# Editing a minibinder against Coq4

The target is the coenzyme Q (ubiquinone) biosynthesis protein Coq4 from Verrucomicrobiales.

Target sequence: MPTYHPGLQQFLIPLSAGEMTLQSALDTLLEIGNTSDEVPWIVKIMENPSFDFPPFSMFKGRVSLFQHDCIHLVLGRGTTLIDEAFTIGFTMGSSHEMSTMAAKLFGYVAGHWYPKAYRFPSAAQRVYKDAMHLGMVSNSVPLEEVDYRPLLHLTLAEVRSHLGIETELLRSYYRVEAERNPSVEACQRLLS

Starting binder sequence: DDDDEEDEIRRFEAIRAALSIVTRVMARVSKSNSPSSFLEFVIALILNRFLLEAFEKELERRR

Predicted complex (target, then binder):
């Protein structure tokens, strides 16, 4: 029986839902997150011509919420900070040429320096590191470089196959994550 | 509480945007492995810190 989860913290399209299309999965996520017409102000700043100079110009045309959301869905992750940690770690690892220094710097910044509401708790810091290793050893294409628009009509299973994402590799890790984090619901539900 | 849930959705929007920037700049650092691309990455992390902090202050101001 499908369970309807209207809250953001409860959002998950698990790996087992592989017959769902990427478009349908994305629509489900956006339905939950659509409580305001406002474009995030961070995107508005980056599109403002007054900020078309260094260092701000490096952000022009580089923010892709669509792509980021598609990666979450393809990896079978939700929207909590732990899910973000896995998603960014795996994406970084999928490059297969990841700078160790850059990866460590981000891990420190996200775990210790970012504002409290966005700071990776210790469970998320561990998941981030694990996800990088998993992405590095996986057969995934560099997820950052994928154009997801022509894939929207495919099922999640077909998208994963197309991108080289090994569902059983993910399931194996998600079992480990669930065992390591018995009190964290976001980790416990991944194989539902 | 509706206000807390709306704040969570808005924070999700902010962190998504910040992290999408990080992944893109990280991909450049990994491919080029140059001092200039690494500096770009450092600047992106610093800017994200201050933008996320400003976003939190805006959420508090709306209350």
């Amino acid at each position: 029986m499908p369970t309807y989860h209207p809250g953001l913290q409860q959002f998950l399209i698990p790996l087992s839902a592989g017959e769902m299309t990427l478009q349908s999965a994305l629509d489900t996520l956006l339905e939950i997150g659509n409580t305001s017409d406002e474009v995030p102000w961070i995107v508005k700043i980056m599109e403002n011509p007054s900020f078309d100079f260094p260092p701000f110009s490096m952000f022009k045309g580089r923010v892709s919420l669509f792509q980021h959301d598609c990666i979450h869905l393809v990896l079978g992750r939700g929207t909590t900070l732990i899910d973000e940690a896995f998603t960014i770690g795996f994406t970084m690892g999928s490059s297969h040429e990841m700078s160790t220094m850059a990866a460590k710097l981000f891990g420190y910044v996200a775990g210790h320096w970012y504002p409290k509401a966005y700071r990776f708790p210790s469970a998320a810091q561990r998941v981030y590191k694990d996800a990088m290793h998993l992405g590095m050893v996986s057969n995934s294409v560099p997820l950052e470089e994928v154009d997801y628009r022509p894939l929207l009509h495919l099922t999640l299973a077909e998208v994963r196959s197309h991108l080289g994402i090994e569902t059983e590799l993910l399931r194996s890790y998600y079992r480990v994550e669930a065992e390591r984090n018995p009190s964290v619901e976001a980790c416990q539900r991944l194989l539902s | 509480d509706d206000d807390d849930e709306e704040d969570e959705i808005r924070r999700f929007e902010a962190i998504r945007a910040a992290l999408s920037i990080v992944t893109r700049v990280m991909a450049r650092v990994s491919k080029s492995n140059s001092p200039s691309s690494f500096l770009e990455f450092v600047i992106a992390l610093i800017l994200n810190r201050f933008l996320l902090e400003a976003f939190e202050k805006e959420l508090e101001r709306r209350r």

All structures and binding effects described here are computed, not measured.

## The outer ends of the binder's helices

With E to A at position 8 and F to V at position 50, the binder likely ranks alongside the running best, here the starting design. In helix 1, A8 only grazes target L8 and Q9, as E8 does. In helix 2, V50 gives up a faint contact with target W113. Both positions appear to contribute little, and neither edit is kept.

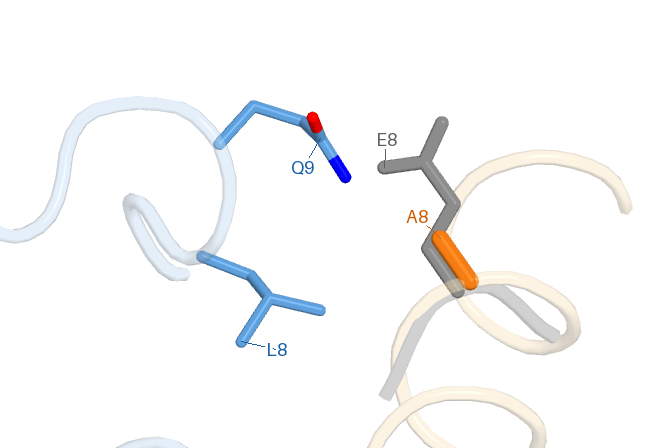
E to A at position 8 beside target L8 and Q9, with the old side chain gray, the new one orange and target residues blue. In every panel, a dashed line is a polar contact in that particular model; the text counts only contacts that most of the models share.

Consider L to F at position 52. Relative to the running best, predicted affinity is raised. Like leucine, phenylalanine rests against target Y114, P115 and Y118, but its flat ring probably suits this patch of tyrosines and proline better. Elsewhere, binder I15 gains contact with target L81 and E84, and binder S20 with target H68, while packing against target I88 and P115 is partly lost. This design becomes the running best.

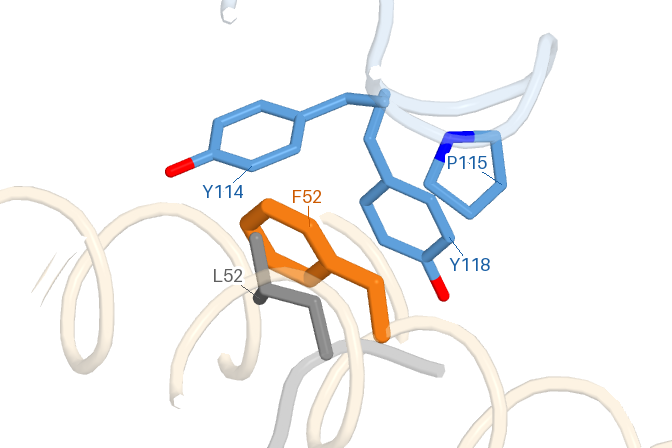
L to F at position 52 beside target Y114, P115 and Y118.

## Around target D69, W113 and Y118

R to I at position 16, together with I to F at position 46, is a large predicted loss for binding. Binder R16 forms a salt bridge with target D69. Isoleucine lies against target L65 and H68 but cannot pair with that charge. Binder F46 still meets target W113, although neighboring binder L45 loses target F106. The missing salt bridge is a plausible cause, but the paired edits leave this uncertain. Both are discarded.

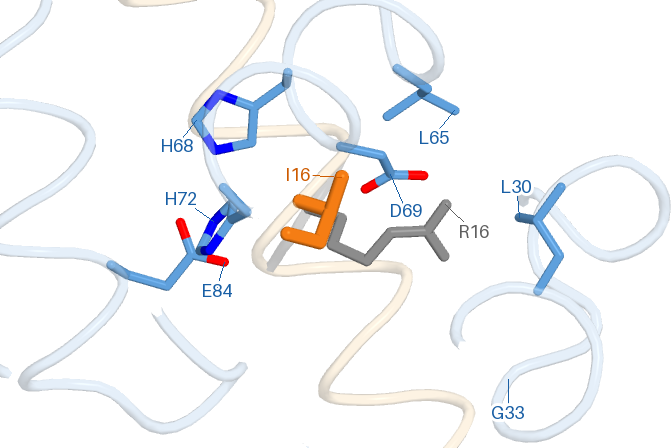
R to I at position 16 near target L65, H68 and D69.

With I to L at position 43 and R to A at position 49, the binder likely ranks far below the running best. Binder R49 lies against target W113 and Y114 and hydrogen-bonds to the W113 backbone. Alanine, short and lacking a side-chain donor, retains only Y114. Binder I46 also loses target W113, and position 43 loosens its contact with target M58. Either edit could be responsible, and neither is kept.

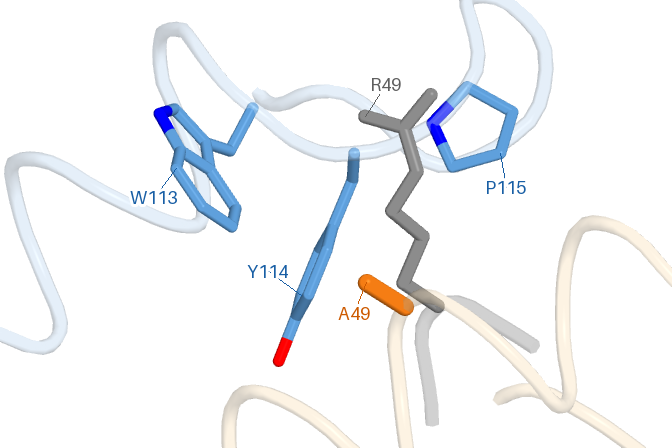
R to A at position 49 beside target W113, Y114 and P115.

Consider I to V at position 9 and I to R at position 46. Relative to the running best, computed affinity is lowered. Binder V9 settles against target L8, which I9 only brushes, and R46 maintains contact with target W113. Binder R62 even gains a salt bridge with target E38. The contacts do not explain the decline, and the edits are dropped.

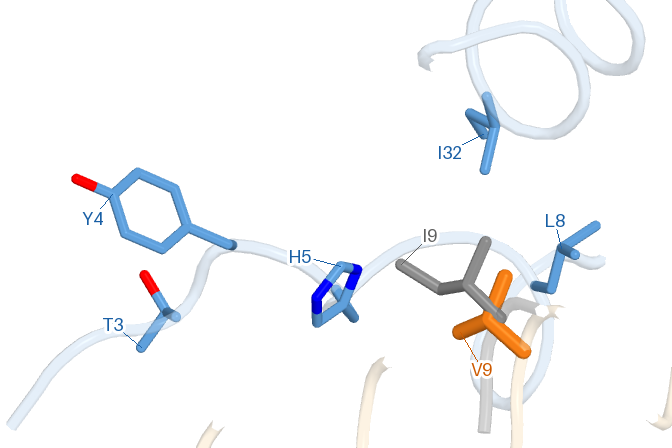
I to V at position 9 near target H5, L8 and I32.

R to E at position 11 is a predicted loss for binding. The long arginine reaches target A117 and Y118, whereas glutamate scarcely meets Y118. Binder E56 also loses its hydrogen bond and packing with that tyrosine, perhaps because a second negative charge nearby displaces it. The running best retains R11.

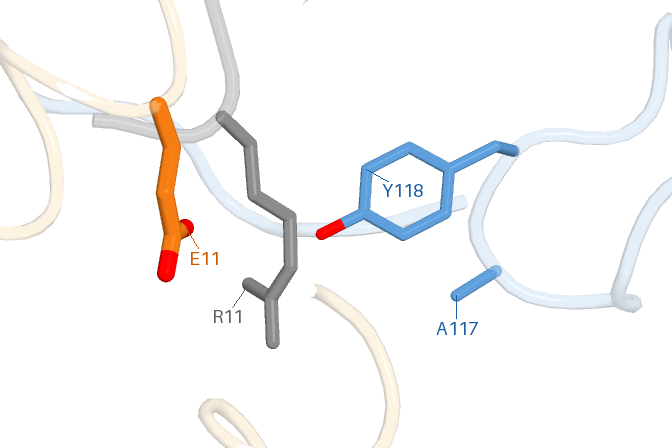
R to E at position 11 beside target A117 and Y118.

## Along the binding faces of both helices

With F to N at position 12 and A to K at position 27, the binder likely ranks far below the running best. No reliable bound arrangement emerges, so only the old contacts offer clues. Polar asparagine may be a poor substitute for F12 against target L8, L29 and T79. Lysine could complement target E144 in charge, yet may not fit where the small A27 meets it. Neither edit is kept.

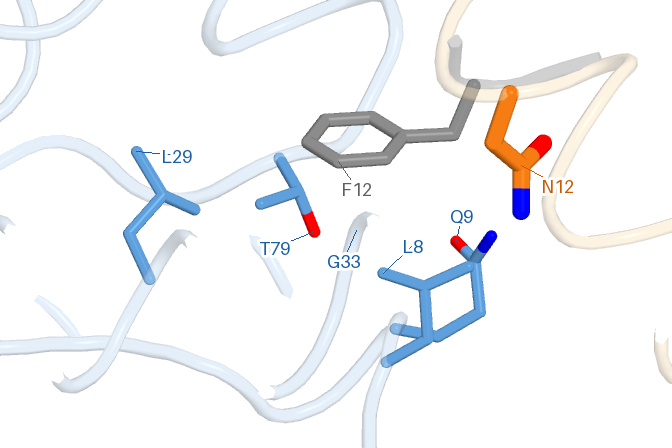
F to N at position 12, overlaid on the earlier pose, near target L8, L29 and T79.

Consider R to E at position 16 and N to M at position 48. Expected affinity falls far below that of the running best, and the binder's placement becomes uncertain. Glutamate would put a negative charge opposite target D69, while methionine replaces a compact polar residue against target Y114. This design cannot separate the two effects and is set aside.

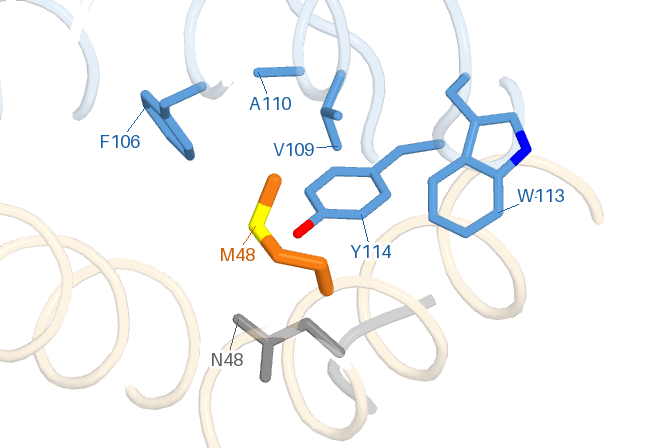
N to M at position 48, overlaid on the earlier pose, near target F106, W113 and Y114.

R to E at position 16, on its own, is a large predicted loss for binding, again without a dependable pose. The charge reversal is therefore sufficient, probably because it replaces attraction to target D69 with repulsion. The effect of binder M48 remains unknown, and R16 stays.

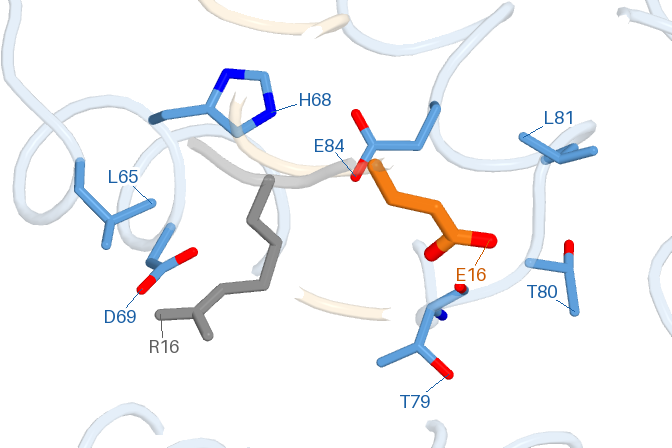
R to E at position 16, overlaid on the earlier pose, near target L65, D69 and E84.

With R to Q at position 16 and I to W at position 46, the binder likely ranks far below the running best. The complex cannot be modelled with confidence. Neutral glutamine cannot form the salt bridge to target D69, which fits a need for positive charge here, although tryptophan might also crowd target W113. Both edits are discarded.

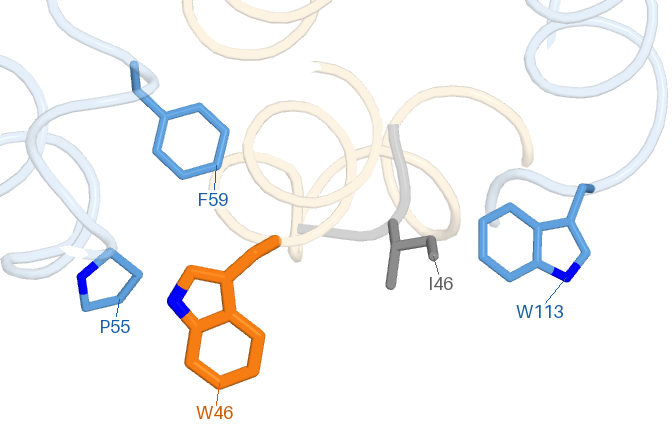
I to W at position 46, overlaid on the earlier pose, near target P55, F59 and W113.

Consider I to E at position 46 and L to P at position 47. Relative to the running best, predicted affinity is sharply lowered, and no trustworthy pose results. Binder I46 ordinarily covers target W113, and binder L47 meets target M46 and F59. Glutamate brings charge to this nonpolar surface, while proline lacks the backbone NH that sustains a helix. Either could disrupt binding, and neither is kept.

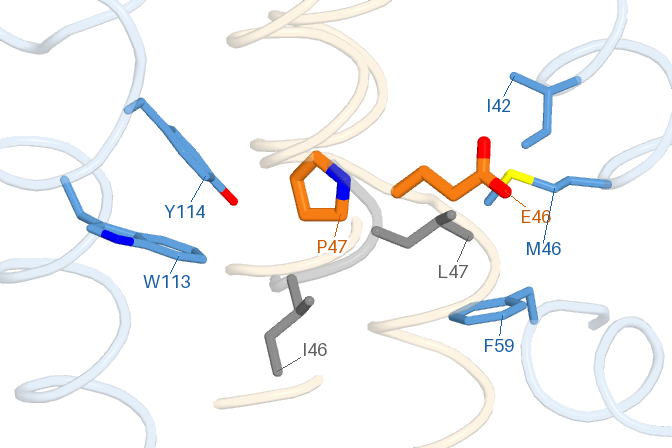
L to P at position 47 and I to E at position 46, overlaid on the earlier pose, near target M46, F59 and W113.

## Helix 1 and the target's loops

R to I at position 10, together with V to A at position 22, is predicted to be roughly binding-neutral. Position 10 loses its salt bridge with target E38 and merely skims target S36, while A22 still reaches target F106. Apparently not every salt bridge matters equally. The running best is unchanged.

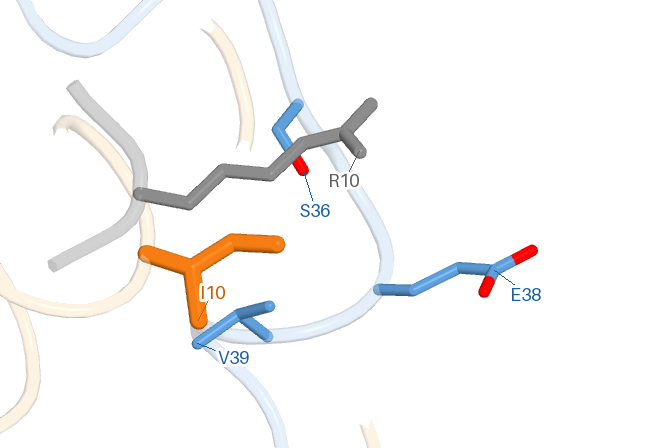
R to I at position 10 near target S36, E38 and V39.

With F to I at position 12 and I to R at position 15, the binder likely ranks above the running best. Binder I12 preserves packing against target L8 and T79, exchanging target L29 for Q9. Binder R15 retains target L81 and Y118, trades target E84 for T80, and hydrogen-bonds to the backbone of target T79. Arginine may suit this site because its long stem packs while its tip donates hydrogen bonds. Farther along, binder S20 and R24 both gain contact with target S64. Neither edit can be credited alone, and both join F52 in the running best.

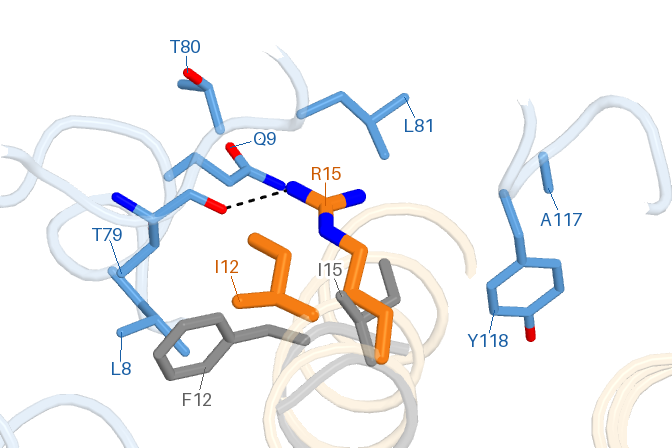
I to R at position 15 and F to I at position 12 near target L8, T79, L81 and Y118.

## The middle and C-terminal part of helix 1

Consider S to L at position 20. Relative to the running best, modelled affinity is greatly lowered. Serine fits against target S64 and H68 and hydrogen-bonds to the backbone of target L65. Leucine keeps the packing but cannot make that bond, and binder R24 loses its hydrogen bond to target S64. The site appears to need a small polar side chain, and S20 stays.

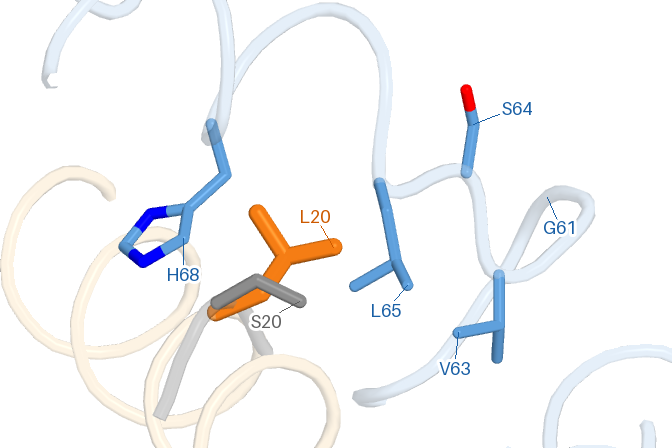
S to L at position 20 near target S64, L65 and H68.

R to M at position 28 is a large predicted loss for binding. Binder R28 only brushes target M58, and M28 has no consistent partner. Yet the whole pose moves, separating binder E8, R11 and S20 from target Q9, Y118 and S64, respectively. The local contacts do not explain this shift. The edit is dropped.

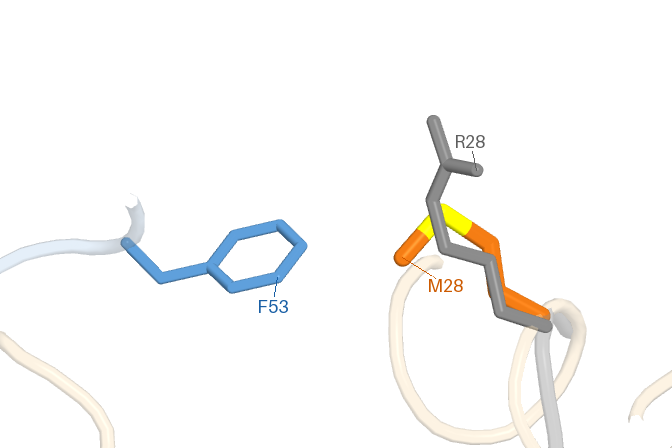
R to M at position 28 near target F53, with the old binder overlaid on the new pose.

With T to S at position 23 and S to N at position 30, the binder likely ranks far below the running best, and its placement is unresolved. Serine lacks the methyl group that may help T23 pack against target T91. Asparagine may be too long to reproduce the fit of S30, which touches target M98 and hydrogen-bonds to the backbone of target S99. The effects cannot be separated, and neither edit is kept.

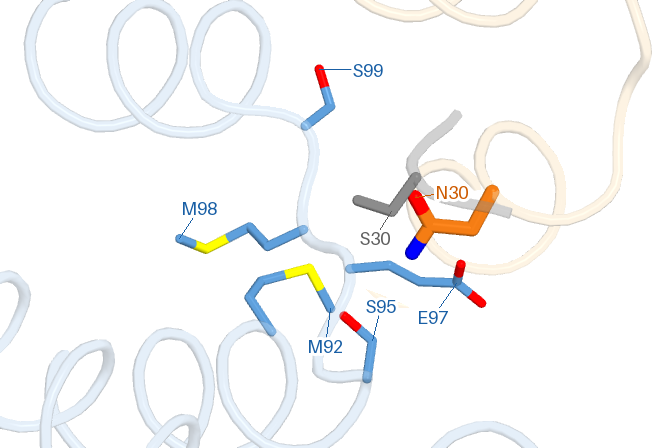
S to N at position 30, overlaid on the earlier pose, near target E97, M98 and S99.

## The whole interface

The best design overall carries F to I at position 12, I to R at position 15 and L to F at position 52. It is predicted to bind better than the starting design, with a confidently modelled interface.

Final binder sequence: DDDDEEDEIRRIEARRAALSIVTRVMARVSKSNSPSSFLEFVIALILNRFLFEAFEKELERRR

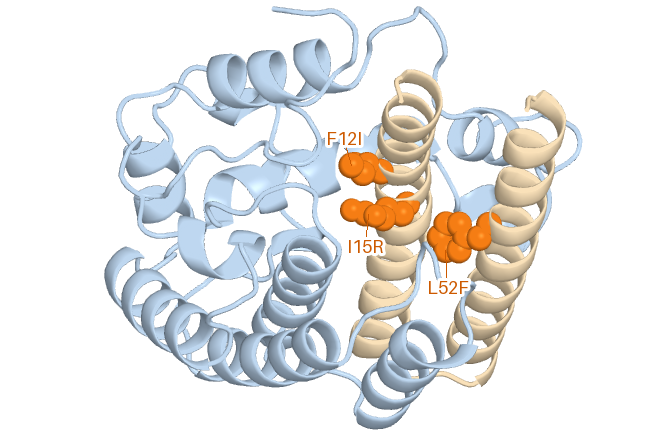
The final complex, with the target pale blue, the binder pale orange and side chains that differ from the start as orange spheres.

On binder helix 1, the predictions favor positive R16 opposite target D69, R11 against target A117 and Y118, and small, polar S20 beside the backbone of target L65. They also favor nonpolar I12 paired with hydrogen-bonding R15 near target T79, and they support keeping R28 despite its sparse contacts.

On helix 2, they favor aromatic F52 against target Y114, P115 and Y118. Paired edits suggest, less firmly, preserving the binder's aliphatic I43, I46 and L47 and its hydrogen-bonding R49, along with compact T23, A27 and S30 on helix 1.

Binder positions 8, 10, 22 and 50 appear tolerant of the substitutions tried. The predictions argue against acidic residues at positions 11 and 16, a bulky nonpolar residue at 20 and methionine at 28, and more tentatively against charge at 46 or proline within helix 2.